# Nanobody variants against a Pseudomonas pilin assembly protein

Target, a pilin assembly protein from Pseudomonas: MNAKTLVASWIAEKQHYLHSLQTTPTSSAAARLRDLALPAEQQAQVLALLDCALSDQLYTLLLGLDGAASVGGLQHDFALYNEAGQALTGSGELEAEAYAQLHEAQA

Starting nanobody: EVQLVESGGGLVQPGGSLTLSCAASGFNVSSYRMAWYRQAPGKKRELVAGVTTRGKTFYMDSVKGRFTISRDNAKNSVYLQMNSLRAEDTAVYYCAAHNAGYPLEHYWGQGTLVTVSS

Predicted complex (target, then binder):
């Protein structure tokens, strides 16, 4: 696993979660969305807002892991390794992939 | 008001060198994650190099060993020394600032064009 595949997997997890809000009624967030009983176009707008907000959070956390942003008011040099012992943080690659996959793709 | 102003771009032959400058106003460069991005014709904007608020520098593999980012806190400026330039380094280069505080903010300069051509 490298920075590119890590970021891609986090985005895929976000997409899976968003689809589950519409198809699998087991979370409290899904229940709250249903309880609002929104017209279809308003529900689509809420889901689009959630997609945007979750993408913003993923971007911030990925930059935080790479030391490019603060997380919770703190800036640290995190160290994350894959199973082969290769560093995933500290090279700027997470920032580069987060920008390419989350920022440019969303623009 | 926050401003980033890039300069130093131009036409250079392969193997040549250029120094890009980024003058910041409205904030201290020491308080922000400063970075250089570039956008080649027909391509997406990509990270090139960065420096953290704590002074740690990063380089993408495509420029590692050829480019050096530096920060001069007294002049409130960031520089990109580009050596051994190649045709594939042709791009508009942008200075960028990420607010290292909370919340995260992005600021961009207008860009400066670097053309590497024989």
């Amino acid at each position: 696993m490298n920075a590119k595949t890590l970021v891609a997997s986090w985005i895929a997890e976000k997409q899976h979660y968003l689809h589950s809000l519409q198809t699998t009624p087991t979370s409290s967030a899904a229940a709250r969305l249903r309880d609002l009983a929104l017209p279809a176009e308003q529900q689509a707008q809420v889901l689009a807002l959630l997609d945007c907000a979750l993408s913003d959070q993923l971007y911030t956390l990925l930059l935080g892991l790479d030391g490019a942003a603060s997380v919770g008011g703190l800036q640290h040099d995190f160290a994350l390794y894959n199973e082969a012992g290769q560093a995933l943080t500290g090279s700027g690659e997470l920032e580069a992939e987060a920008y390419a996959q989350l920022h440019e793709a969303q623009a | 008001e926050v401003q980033l102003v890039e300069s130093g771009g131009g036409l250079v032959q392969p193997g040549g060198s250029l120094t890009l400058s980024c003058a910041a106003s409205g904030f201290n460069v020491s308080s922000y994650r400063m970075a250089w991005y570039r956008q080649a014709p027909g391509k997406k904007r990509e990270l090139v190099a960065g420096v953290t608020t704590r002074g740690k520098t990063f380089y993408m593999d495509s420029v590692k060993g050829r480019f050096t980012i530096s920060r001069d806190n007294a002049k409130n400026s960031v520089y990109l020394q580009m050596n051994s330039l190649r045709a594939e380094d042709t791009a508009v280069y942008y200075c960028a600032a990420h607010n290292a505080g909370y919340p995260l903010e992005h600021y961009w300069g207008q860009g400066t064009l670097v053309t590497v051509s024989s």

The site combines the target's helical residues D56, Y59, T60, L63, D66, E93, E95, A96, Y99 and H103 with its loop stretches G67–S70, Q75–D77 and G90–G92. Below, target residues are labelled as such, and all others belong to the binder. Numbering is sequential along each chain and follows no antibody scheme.

All structures and outcomes here come from computation, not from experiment. Each mutant is built on and compared with the reference, the best design up to that point.

## G101→D

Before I put G101→D on the order sheet, tell me: does it hurt binding?

Result: No, it is predicted to help. Glycine in CDR3 only grazes target S70, whereas aspartate hydrogen-bonds to it, and neighbouring A100 gains contact with target A69. A carboxylate is a good partner for serine, which probably explains the gain. This mutant becomes the reference.

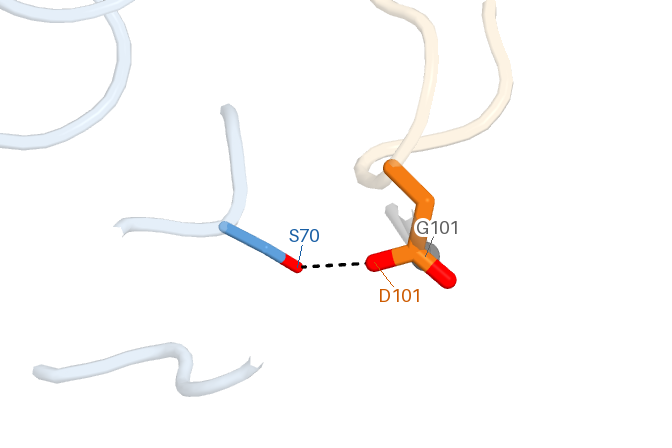
G101→D beside target S70, with the old residue in gray, the new one in orange and the target in blue. Only one of the repeated predictions is pictured each time, with dashes for its possible hydrogen bonds; the text follows the consensus of the predictions, so the two can differ.

## R33→G

Would R33→G make the binder better?

Result: Probably not; predicted binding looks unchanged. This CDR1 arginine rests against target A68 and forms a salt bridge with target E95, and glycine does neither. A new hydrogen bond from K56 to the backbone of target G90 may offset the loss. R33 stays.

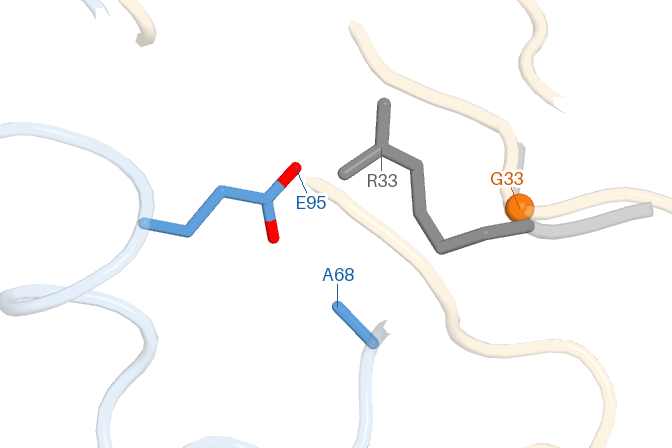
R33→G with target A68 and E95.

## H98→V

Does the H98→V mutant outperform the reference at binding?

Result: No, it is predicted to underperform. H98 in CDR3 hydrogen-bonds to the backbone of target A68. Valine's side chain cannot, and it merely brushes target L63, A68 and E95. H106 and W108 gain contacts with target Y99, but Y37, L47 and M60 each lose packing. The missing bond is a plausible cause, and H98 is kept.

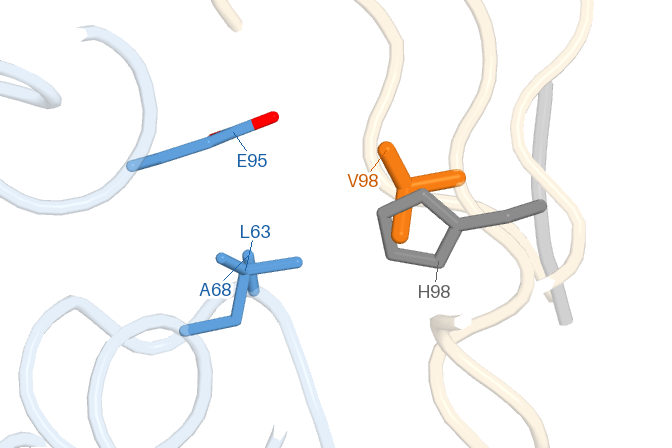
H98→V with target L63, A68 and E95.

## R54→H

Does R54→H leave the nanobody binding better or worse than the reference?

Result: Worse, by prediction. R54 in CDR2 lies against target Q75, hydrogen-bonds to its backbone and forms a salt bridge with target D77. Histidine, shorter and mostly uncharged, keeps only the packing, suggesting that reach and charge matter here. R54 stays.

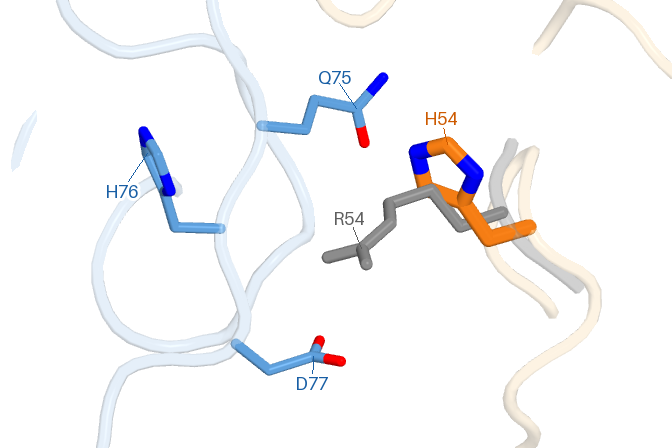
R54→H with target Q75, H76 and D77.

## R54→Y and P103→G

Before I order R54→Y with P103→G, tell me: does the pair hurt binding?

Result: Yes, predicted binding suffers badly. Tyrosine still touches target Q75 but loses arginine's hydrogen bond and salt bridge. In CDR3, glycine gives up proline's packing against target T60 and A69, while H98 and A100 lose their bonds to the target backbone. A floppier loop may contribute, though the two effects cannot be separated. Neither replacement is kept.

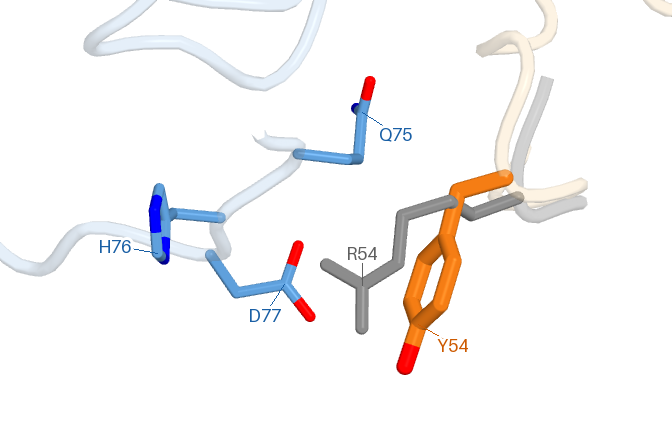
R54→Y with target Q75, H76 and D77.

## T52→Q

Would T52→Q make the binder better?

Result: Probably, yes; modelled binding improves. Threonine in CDR2 hardly reaches target G67. The longer glutamine lies against target G67 and A68 and hydrogen-bonds to the backbone of target D66, so it seems to span a gap. Elsewhere, K56 bonds to the backbone of target G90 and H106 to target H103, while T53 loses its bond to target Q75. The new reference carries Q52 and D101.

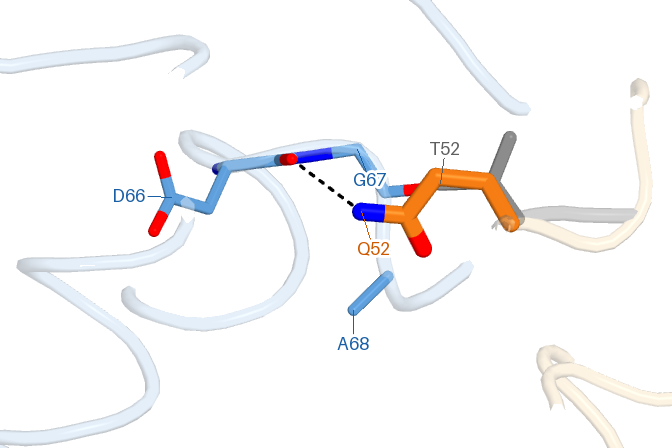
T52→Q with target D66, G67 and A68.

## R33→G with Q52 in place

Does R33→G outperform this reference at binding?

Result: No, it is computed to underperform. The salt bridge to target E95 disappears again. T53 regains its bond to target Q75, but Q52, A100 and H106 each lose a contact. The same replacement is neutral in the earlier background, so its cost appears to depend on context; perhaps the K56 bond, now already present, can no longer compensate. The reference stands.

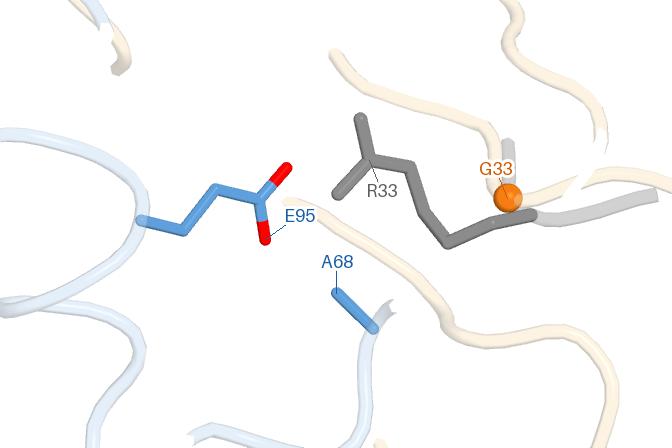
R33→G near target A68 and E95.

## N28→T

Does N28→T leave binding better or worse than in the reference?

Result: Neither; predicted binding looks about equal. Neither residue makes lasting contact with the target from this CDR1 position. The bond from H106 to target H103 drops out at no evident cost. N28 stays.

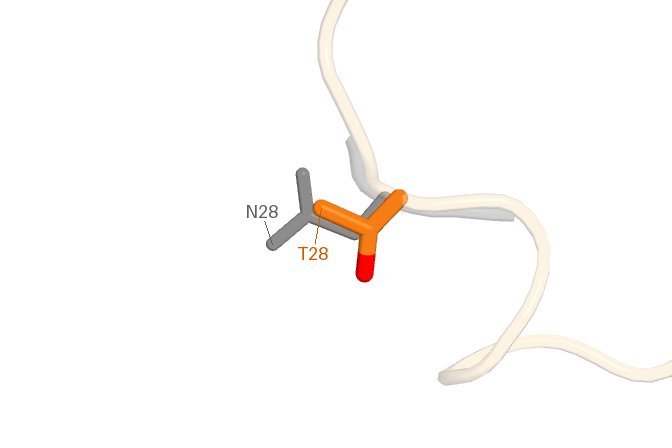
N28→T, with no target residue near enough to draw.

## F58→I

Before F58→I goes on the order sheet, does it hurt binding?

Result: No, it is predicted to be essentially neutral. At this framework position, phenylalanine and isoleucine both sit against target S91 and G92. Hydrophobic bulk therefore seems sufficient without an aromatic ring. F58 is retained.

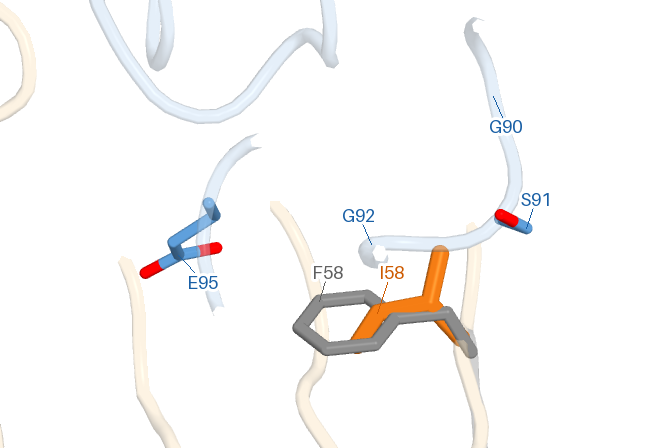
F58→I with target G90, S91, G92 and E95.

## A100→V

Would A100→V make the binder better?

Result: Probably not; computed binding looks unchanged. Valine preserves this CDR3 residue's packing against target A69 and Q75 and its backbone-to-backbone hydrogen bond with target S70, and it also reaches target A68. T53 and M60 gain contacts while Q52 and R54 lose some, which may even out. A100 stays.

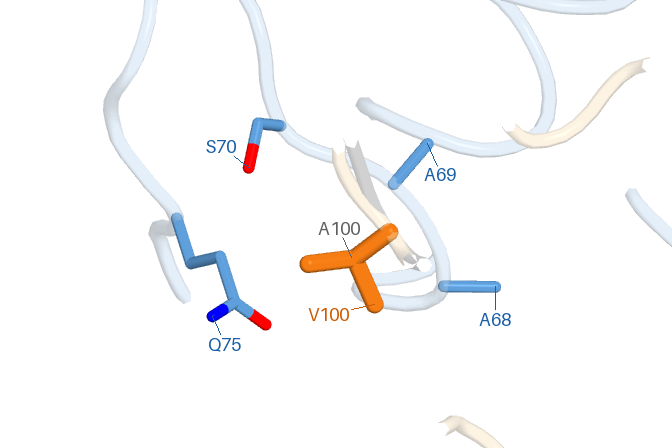
A100→V with target A68, A69, S70 and Q75.

## P103→L and L104→I

Does the mutant with P103→L and L104→I outperform the reference?

Result: No, its predicted binding falls far short. Leucine at 103 keeps proline's contact with target T60 but not with target A69. Isoleucine at 104 loses leucine's hold on target D56 and Y59 altogether. Removing a rigid proline and adding a β-branched neighbour may reshape CDR3, but neither can be blamed alone. Both are dropped.

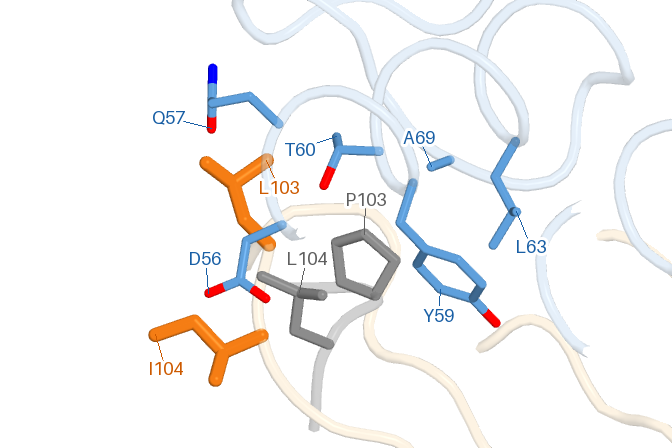
P103→L and L104→I with target D56, Y59, T60 and A69.

## F58→S and L104→Y

Do F58→S and L104→Y leave binding better or worse than in the reference?

Result: Worse, according to the prediction. The small serine only skims target S91 and G92, which phenylalanine covers. Tyrosine at 104 keeps contact with target D56 but loses target Y59, which P103 now touches. Weaker packing at either replaced position could be responsible, and the reference is unchanged.

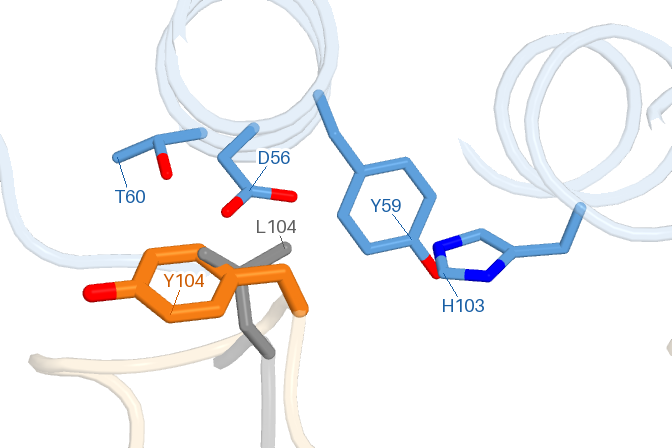
L104→Y with target D56, Y59, T60 and H103.

## P103→A and H106→F

Before I order P103→A with H106→F, does the combination hurt binding?

Result: Yes, binding is expected to suffer. Proline's packing against target T60 and A69 gives way to faint contacts with target Y59, L63 and A69. Further along CDR3, phenylalanine cannot make histidine's hydrogen bonds to target Y59 and H103, and it only grazes the tyrosine. Either loss could matter, and neither replacement is kept.

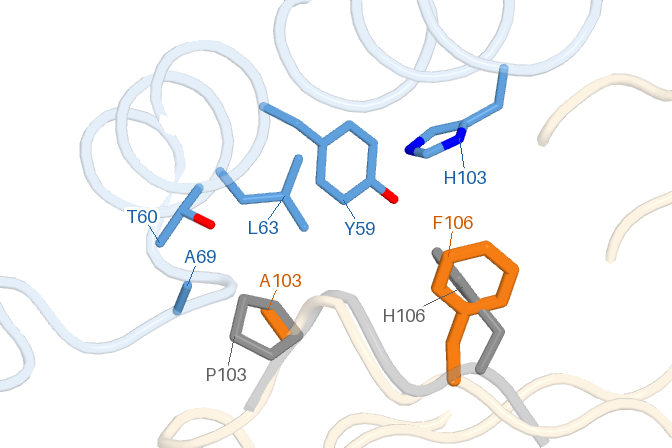
P103→A and H106→F with target Y59, T60, L63, A69 and H103.

## H98→W and P103→N

Would H98→W with P103→N make the binder better?

Result: Probably not; modelled binding looks far worse. Tryptophan meets target Y59, L63 and A69 but forfeits histidine's bond to the backbone of target A68. Of proline's partners, asparagine retains only target T60. A100 and L104 also lose packing, so the bulky ring, the missing proline or both may displace CDR3. The pair is dropped.

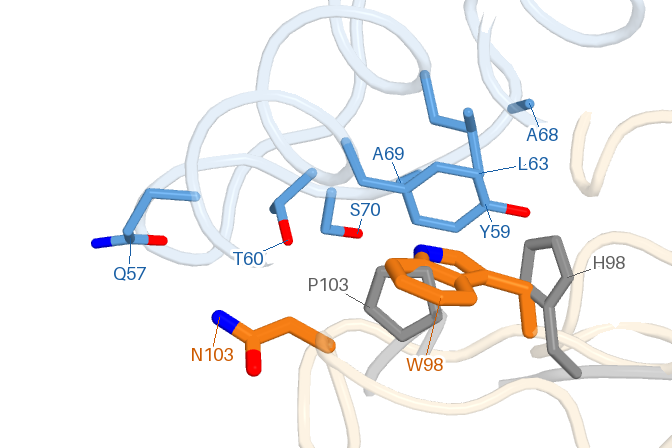
H98→W and P103→N with target Y59, T60, L63, A68 and A69.

## R33→H and P103→A

Does the mutant with R33→H and P103→A outperform the reference at binding?

Result: No, they are predicted to perform alike. Histidine trades the salt bridge with target E95 for a hydrogen bond and nestles against target A68 and E95. Alanine again makes only light contacts in place of proline's, while K56 and M60 gain packing. A gain at 33 could be cancelling a loss at 103, or both could be neutral. The reference stands.

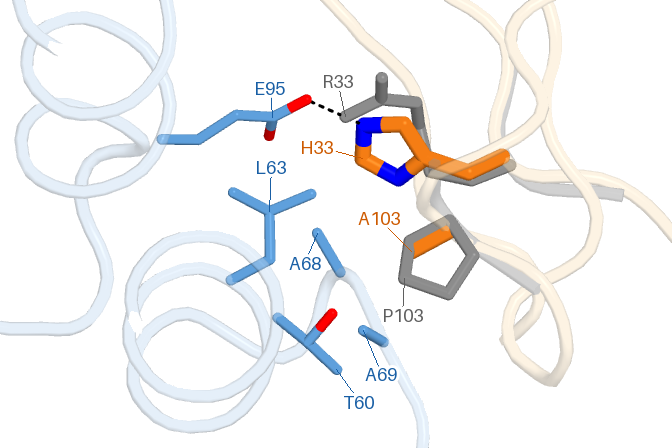
R33→H and P103→A with target T60, L63, A68, A69 and E95.

## R33→H and H106→I

Do R33→H and H106→I leave binding better or worse than in the reference?

Result: Better, by prediction. H33 again replaces the salt bridge with a hydrogen bond to target E95 and packing against target A68 and E95. Isoleucine at 106 gives up the bonds to target Y59 and H103 and settles against target Y99, whose ring suits a nonpolar partner. Neither replacement is tested alone, so the credit belongs to the pair. Both are carried forward.

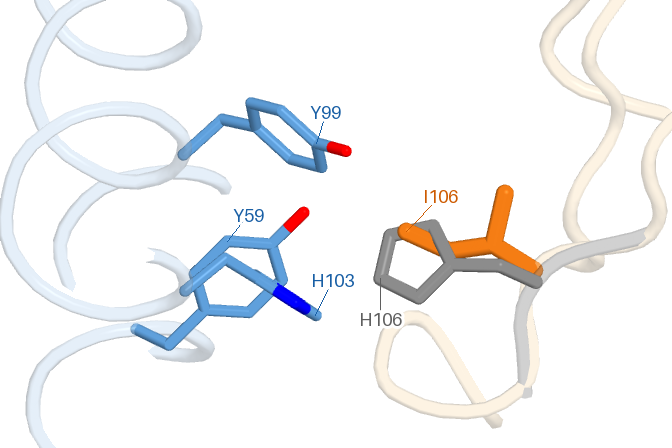
H106→I with target Y59, Y99 and H103.

## R33→H, T52→Q, G101→D and H106→I together

The best design combines these four replacements. Its predicted binding is far better than that of the starting nanobody, and its interface is modelled with confidence.

Final sequence: EVQLVESGGGLVQPGGSLTLSCAASGFNVSSYHMAWYRQAPGKKRELVAGVQTRGKTFYMDSVKGRFTISRDNAKNSVYLQMNSLRAEDTAVYYCAAHNADYPLEIYWGQGTLVTVSS

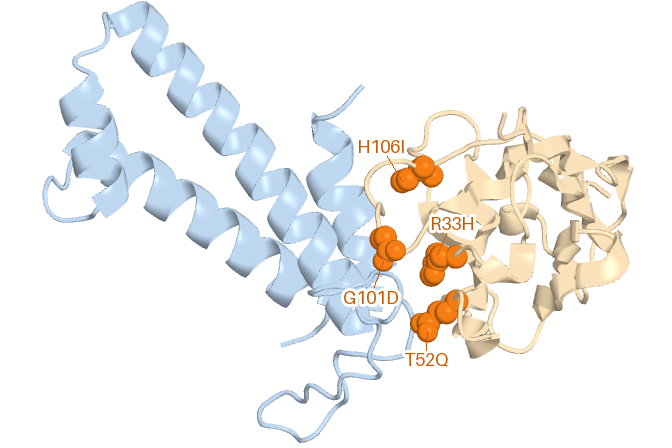
The whole final complex, with the target in pale blue, the binder in pale orange and the side chains that differ from the start as orange spheres.

## What does this target want from a binder?

Along the target's loops, the predictions favor polar side chains that reach a partner: aspartate at 101 for target S70, glutamine at 52 for the backbone of target D66, histidine at 98 for the backbone of target A68, and arginine at 54 for target Q75 and D77. Position 100 bonds through its backbone and accepts alanine or valine.

Against the helices, they favor mostly nonpolar packing: P103 on target T60, L104 on target D56 and Y59, and I106 joining Y37 and W108 around target Y99. I106 is favored in combination with H33, which faces target E95. Position 58, over target S91 and G92, takes phenylalanine or isoleucine equally well.

The predictions argue against valine at 98, histidine at 54, and glycine at 33 once Q52 is present. The largest predicted losses all pair a replacement of P103 with one at 54, 98 or 104, so keeping that proline is the cautious choice, although alanine is tolerated there alongside H33.